# Antibody Fv variants against a Psychrobacter barstar family protein

The target is a barstar family protein from Psychrobacter.

Target sequence: MKQANMNQEAIAQEAMDQQAMNQKSISQAIHYVNQDHINQNGTALVADIPPTAVTIPVGDTLDKTTLLTSLAHACDFPSYFSHNWDSAWDCLTDSEVVHLTLDLTVVKRINTEDFNVFKSIIEDAYRDFGKPQLWVIVPSEDEV

Starting Fv: VH: QITLKESGPTLVKPTQTLTLTCTVSGFSLTSKLVHWIRQPPGKALEWLGVIKLLGHKFYNAAFMSRLTITKDNSKNQVVLTMNNMDPVDTATYYCARVRPTLRYFDYWGQGTLVTVSS VL: DIQMTQSPSSLSASVGDRVTITCKASQDIDDDLAWYQQKPGKAPKLLIYDASTRFTGVPDRFSGSGYGTDFTFTISSLQPEDIATYFCQQNYGLQATFGQGTKLEIK

The two are predicted to dock like this:
Amino acid sequence: MKQANMNQEAIAQEAMDQQAMNQKSISQAIHYVNQDHINQNGTALVADIPPTAVTIPVGDTLDKTTLLTSLAHACDFPSYFSHNWDSAWDCLTDSEVVHLTLDLTVVKRINTEDFNVFKSIIEDAYRDFGKPQLWVIVPSEDEV
Amino acid sequence: QITLKESGPTLVKPTQTLTLTCTVSGFSLTSKLVHWIRQPPGKALEWLGVIKLLGHKFYNAAFMSRLTITKDNSKNQVVLTMNNMDPVDTATYYCARVRPTLRYFDYWGQGTLVTVSS
Amino acid sequence: DIQMTQSPSSLSASVGDRVTITCKASQDIDDDLAWYQQKPGKAPKLLIYDASTRFTGVPDRFSGSGYGTDFTFTISSLQPEDIATYFCQQNYGLQATFGQGTKLEIK
């Protein structure tokens, strides 16, 4: 159980560190939203998240496999998607999806290295093609 | 063995259309990107464009009105078409492979010199 | 688009000398920089990627460093076979841009 608790603290620290870095131009592809701004149906209570954003389905674990599978589902990747980061970038930059959400508050385990690569794929796509942007929903620190 | 080879005309008249074919071996066009790059004599390399794995195309803005890049995955070919050639377009034309998320060119064709003159 | 400014444009050195070439980017490109060797009449060959990582089979005398906008390429002990033009390439964006090259000659 220590690993699951440490992963939740790592997720919370990730949000705090990245919010401090959101002032840089490259980080405008990734946005962070506190859970308390979201109602029970996942709809933003404030205009933080575009209403047309597509949800990346998440389970208990975020790693390379689950991130690639969930992104492919959210963006309707073609059946020949090769389930690697290079193929994901290519399919993502060809997708019509412009806004994505990822809810970290329901995740129990995160591979930090894999999640960093996932974010870099989003950032690369946004830098080159102007899409997509990602909203990451994180636990509120005030609720601890 | 990974190879790329450019083929096509070496002499083109002004206003004509250039067509070059890059034939690849040792890798699949469904997993790696092939970019077109040229080098005018004595000058820096200039990136021209790429066709992505799913067929979307991305071109250097300076050339985009004159460029078309296509590919045939089954024939292992990537084709560059450049309209309205001018003597300033005289250059060695290369095709080069990139791993999509790393974006450096690990394998290059030998290049083909295209001369544009009357 | 990201401009790459390389210096010097030409360089003459003796066998055994340490050779240094610099490349400056017009904006922060992290470590997204590659170095190539091009011998006369031949295609470029990749030497260094991610600013400092040697490509497979590249001799230890070739090295690179830098982060952000200022990058350095070094040949620690020049060999006769190193006569070539050397250039950098930013790979921060999908559209590559290249330095104008440094022509290296042996005295």

All structures and changes in binding described here are predicted by computation, and none has been measured.

## CDR-H2 and CDR-H3 at the target's acidic helices

The first variant, H:L53V, is expected to reduce affinity. (H: and L: mark the heavy and light chains, target residues have no prefix, and each chain is numbered sequentially.) In CDR-H2, H:L53 rests against D90 and forms a backbone hydrogen bond to it. Valine is shorter and branches closer to the backbone, which may disturb this fit, although the variant cannot be placed reliably on the target. The starting design is kept.

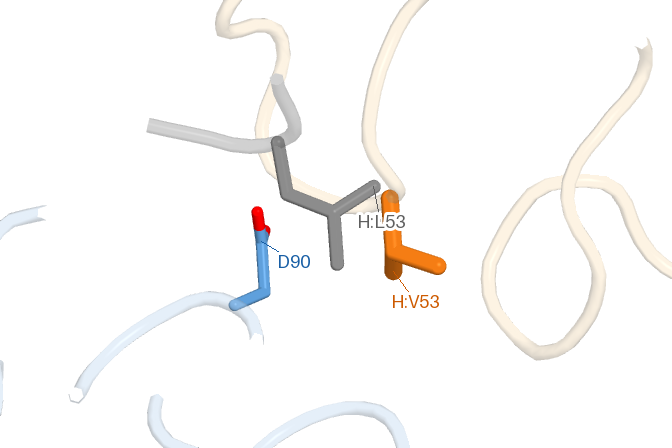
H:L53V beside D90, with the old side chain in gray, the new one in orange and target residues in blue. These views use one predicted model apiece and draw its polar contacts as dashes; the text follows the consensus of the predictions, so the two can differ.

Predicted binding is much weaker for H:L54I+H:T101N. Before mutation, H:L54 touches Y80 and C91 and hydrogen-bonds to D90 through its backbone. H:T101, in CDR-H3, contacts I121 and bonds to D86 through both backbone and side chain. Either change in shape could upset these interactions, but the complex is too uncertain to show how.

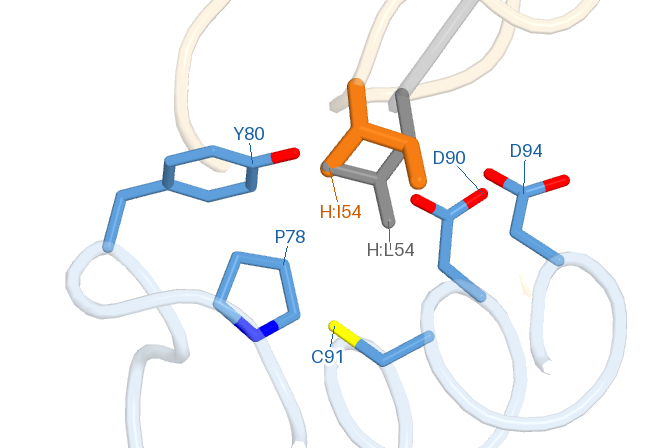
H:L54I with P78, Y80, D90, C91 and D94.

With H:T101R+H:R103M, computed binding goes down sharply. The variant gives up the threonine hydroxyl that bonds to D86 and the positive charge that pairs H:R103 with D128. No dependable binding mode emerges, so both losses remain plausible causes, as does crowding by the new arginine.

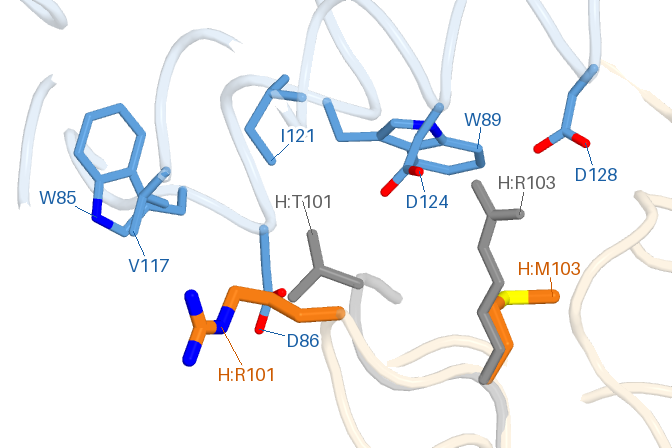
H:T101R+H:R103M superimposed on the earlier design's pose, near D86, I121, D124 and D128.

H:K52G+H:H56R is predicted to be severely damaging. H:K52 lies along W89, D90 and F129, hydrogen-bonds to T93 and forms a salt bridge with D94, which also bonds to H:H56. Glycine removes the lysine side chain entirely, and a nearby arginine apparently cannot make up for it, though the new contacts are unresolved.

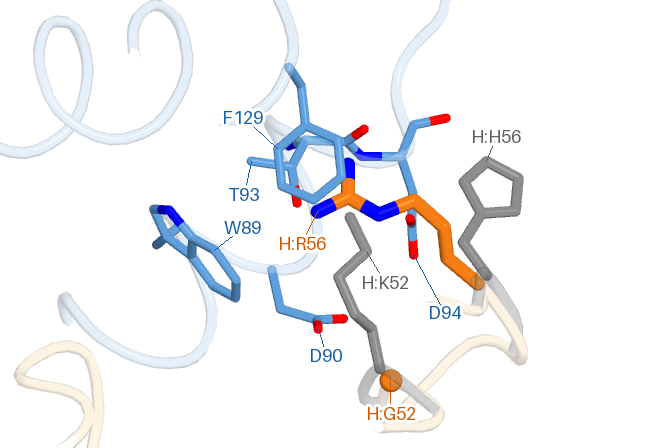
H:K52G+H:H56R superimposed on the earlier design's pose, with W89, D90, T93, D94 and F129.

## CDR-L3 at R127 and CDR-H3 at D86

L:G93R is expected to enhance affinity and becomes the best design so far. The CDR-L3 glycine only grazes R127 and D128, whereas arginine lies against R127 and forms a salt bridge with D128. The gain probably comes from placing a side chain on underused surface, with charge pairing a possible contributor.

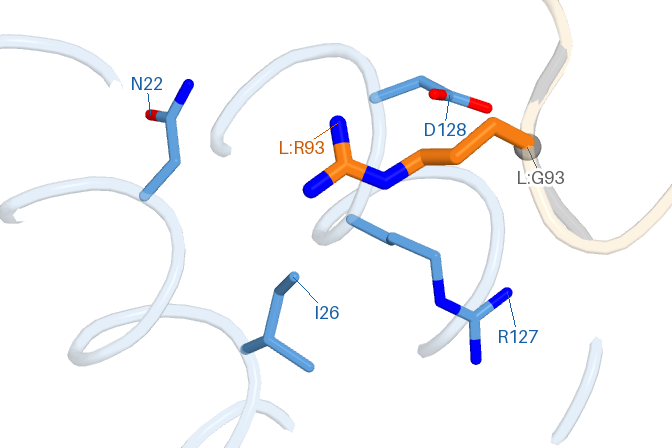
L:G93R near R127 and D128, with the previous binder superimposed on the new pose.

Adding H:V98M+H:R99Q makes predicted binding stronger, and both mutations are carried forward. H:Q99 replaces the arginine's salt bridge to D86 with a hydrogen bond and close packing, while neither residue at H:98 makes lasting target contact. Elsewhere, H:L33 gains contact with W89, and H:T101 exchanges W89 for W85. CDR-H3 may sit more snugly as a result, but neither mutation can be credited alone.

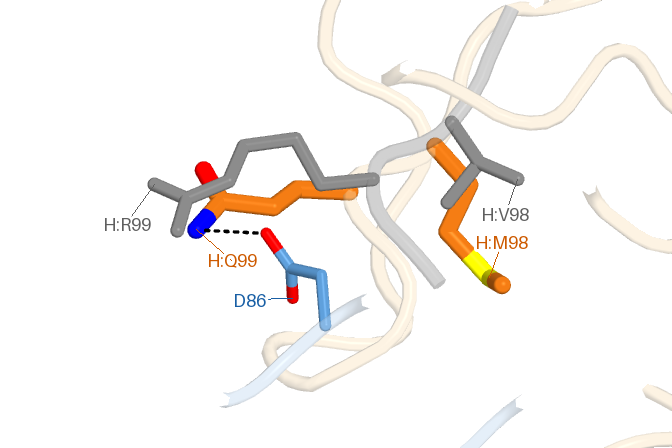
H:V98M+H:R99Q with D86.

## The interface around D94 and D128

Predicted affinity is far lower for H:K52Y than for the best design so far. Tyrosine cannot reproduce the lysine's salt bridge with D94, and its ring may fit poorly where the flexible lysine passes W89 and D90 to reach T93. This is an inference from the old contacts, since the variant's placement is uncertain.

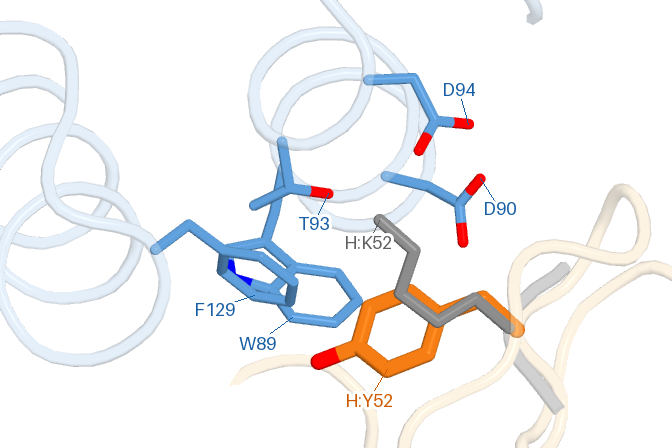
H:K52Y superimposed on the earlier design's pose, among W89, D90, T93, D94 and F129.

H:R103H+L:R93N is expected to reduce affinity greatly. In the best design so far, H:R103 forms salt bridges with D124 and D128, while L:R93 pairs with D128 and bonds to the R127 backbone. The shorter, largely neutral replacements probably leave this acidic patch without a charged partner, and the model finds no convincing arrangement for them.

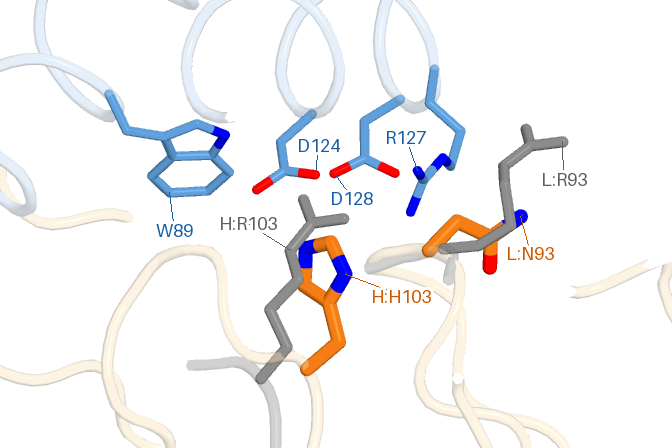
H:R103H+L:R93N with W89, D124, R127 and D128.

Computed binding drops steeply with H:K52L+L:R93E. Leucine offers hydrocarbon surface to W89 but no polar group for T93 or D94, and glutamate puts a negative charge where arginine paired with D128. Either could explain the drop, and the modelled complex is too unreliable to separate them.

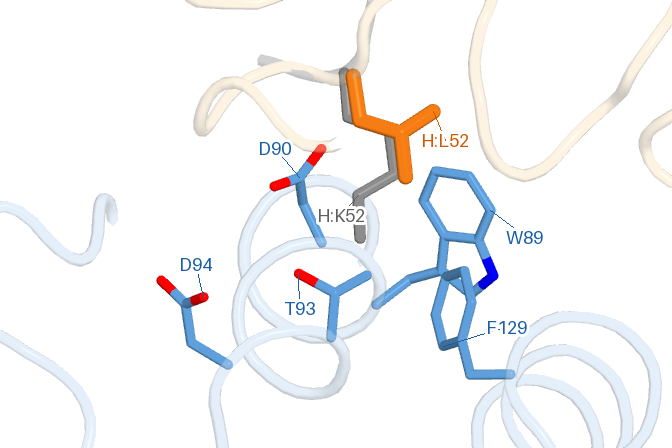
H:K52L with W89, D90, T93, D94 and F129.

For H:R103K, predicted binding is much weaker. Lysine keeps the D128 salt bridge and stays near the like-charged R127, but loses both packing and charge pairing with D124. H:T101 also loses W85 and I121, and L:R93 its bond to the R127 backbone, although H:L54 gains contact with C91. Charge alone thus appears insufficient, and arginine's reach and broad guanidinium group may help seat the surrounding loops.

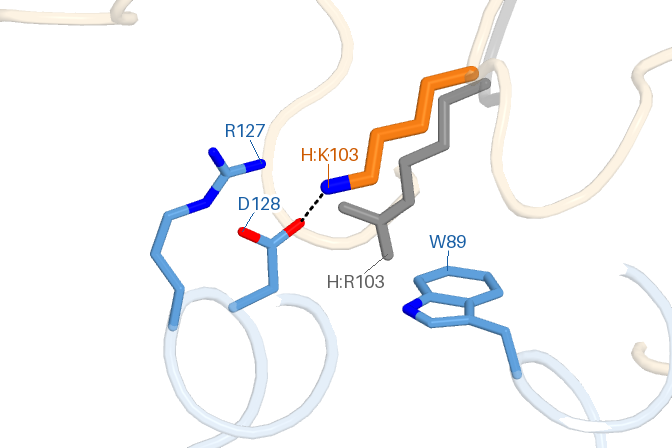
H:R103K near W89, R127 and D128, with the previous binder superimposed on the new pose.

H:R103N is predicted to be highly damaging. Asparagine is neutral and probably too short to span D124 and D128 as arginine does. Its contacts cannot be assigned, but the result shows that losing H:R103 is costly in the model even with L:R93 present.

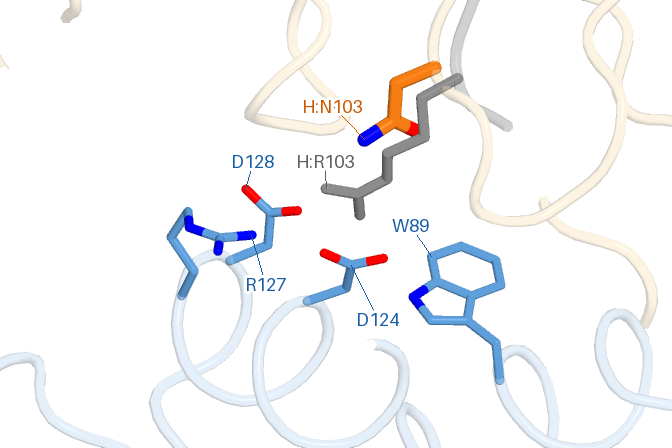
H:R103N superimposed on the earlier design's pose, with W89, D124, R127 and D128.

With H:K52E, predicted affinity is far lower. The mutation reverses the charge that pairs with D94, close to the equally acidic D90. Repulsion is a likely contributor, though there is no trustworthy structure to confirm it.

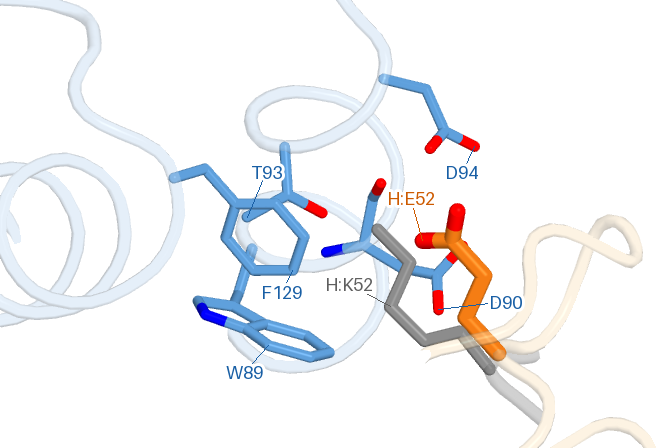
H:K52E superimposed on the earlier design's pose, with W89, D90, T93, D94 and F129.

H:L33S+H:R103P sends computed binding far down. Serine shrinks the CDR-H1 side chain that touches W89, while proline removes the salt bridges to D124 and D128 and may distort CDR-H3. The bound geometry is unresolved. Given the single mutations at H:103, proline could account for the whole loss, so the effect of H:L33S remains unknown.

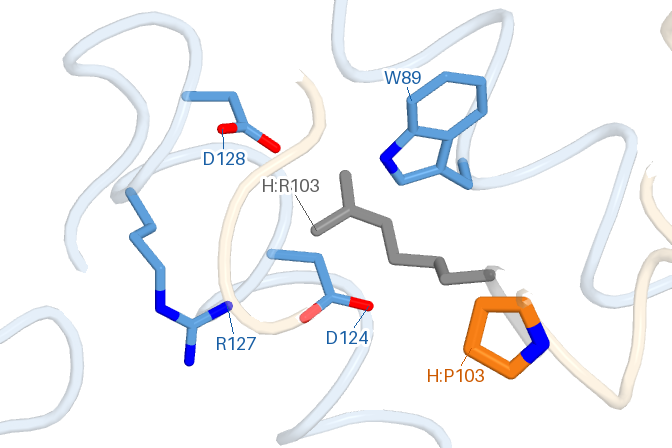
H:R103P superimposed on the earlier design's pose, with W89, D124, R127 and D128.

## Positions H:56 and L:93

H:H56S+L:R93Y is predicted to be advantageous, and the variant becomes the best design so far. Serine keeps the hydrogen bond to D94 without the histidine's packing. Tyrosine still lies against R127, but the D128 salt bridge and the bond to the R127 backbone disappear, as does a hydrogen bond from L:Y92 to R127. These contacts do not explain the gain, though they suggest that L:93 need not be charged.

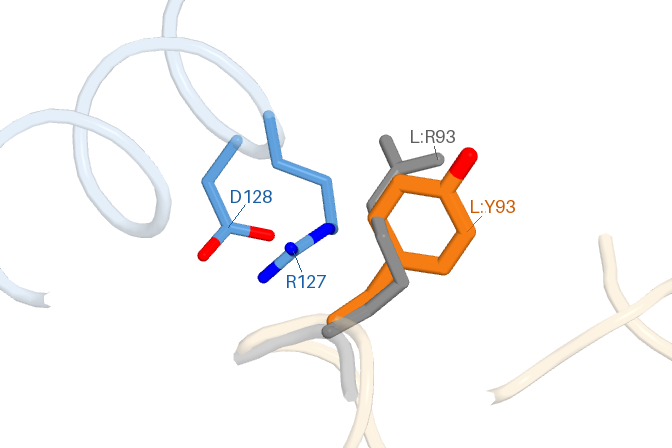
L:R93Y beside R127 and D128.

H:S56Y is expected to reduce affinity by a large margin. Tyrosine reaches F129, and H:K52 gains contact with D90, but the hydrogen bond from H:56 to D94 is lost. A compact partner for D94 seems to suit this position better than added aromatic surface, and serine is retained.

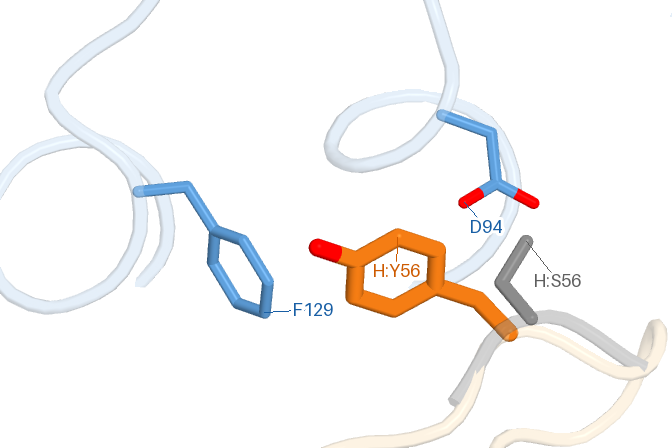
H:S56Y with D94 and F129.

## The whole interface

The best design overall carries H:H56S+H:V98M+H:R99Q+L:G93Y relative to the start. Its predicted binding is much stronger, and its interface is modelled with confidence.

Final Fv: VH: QITLKESGPTLVKPTQTLTLTCTVSGFSLTSKLVHWIRQPPGKALEWLGVIKLLGSKFYNAAFMSRLTITKDNSKNQVVLTMNNMDPVDTATYYCARMQPTLRYFDYWGQGTLVTVSS VL: DIQMTQSPSSLSASVGDRVTITCKASQDIDDDLAWYQQKPGKAPKLLIYDASTRFTGVPDRFSGSGYGTDFTFTISSLQPEDIATYFCQQNYYLQATFGQGTKLEIK

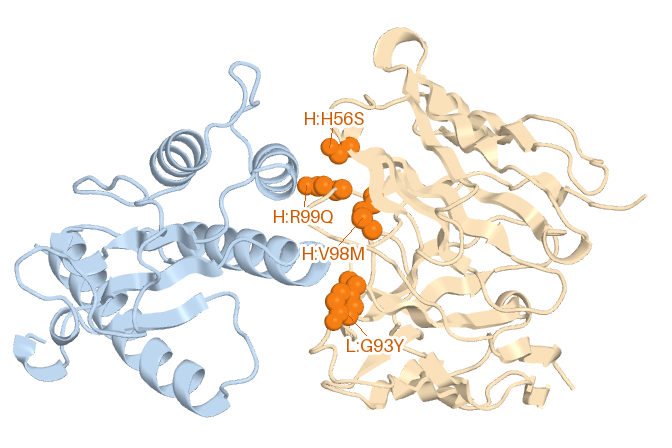
The final complex, with the target in pale blue, the binder in pale orange and side chains that differ from the start as orange spheres.

The predictions favor specific basic side chains against the target's acidic helices: lysine at H:52 for T93 and D94, and arginine at H:103 for D124 and D128. Neutral hydrogen bonding complements them, with H:S56 at D94, H:Q99 and H:T101 at D86, and the backbones of H:L53 and H:L54 at D90.

Nonpolar and aromatic side chains complete the modelled interface. H:L33, H:P100 and L:L94 meet W89, H:F58 and L:L94 cover F129, and H:L54 touches Y80, although these contacts are not tested individually. Beside L:Y92, the predictions favor a large side chain at L:93, such as tyrosine or arginine, that can lie along R127.

The changes to avoid, on these predictions, are replacing H:K52, replacing H:R103 even with lysine, and introducing tyrosine at H:56 or valine at H:53. Mutations at H:L33, H:L54 and H:T101 warrant caution, but the evidence against them comes only from paired changes.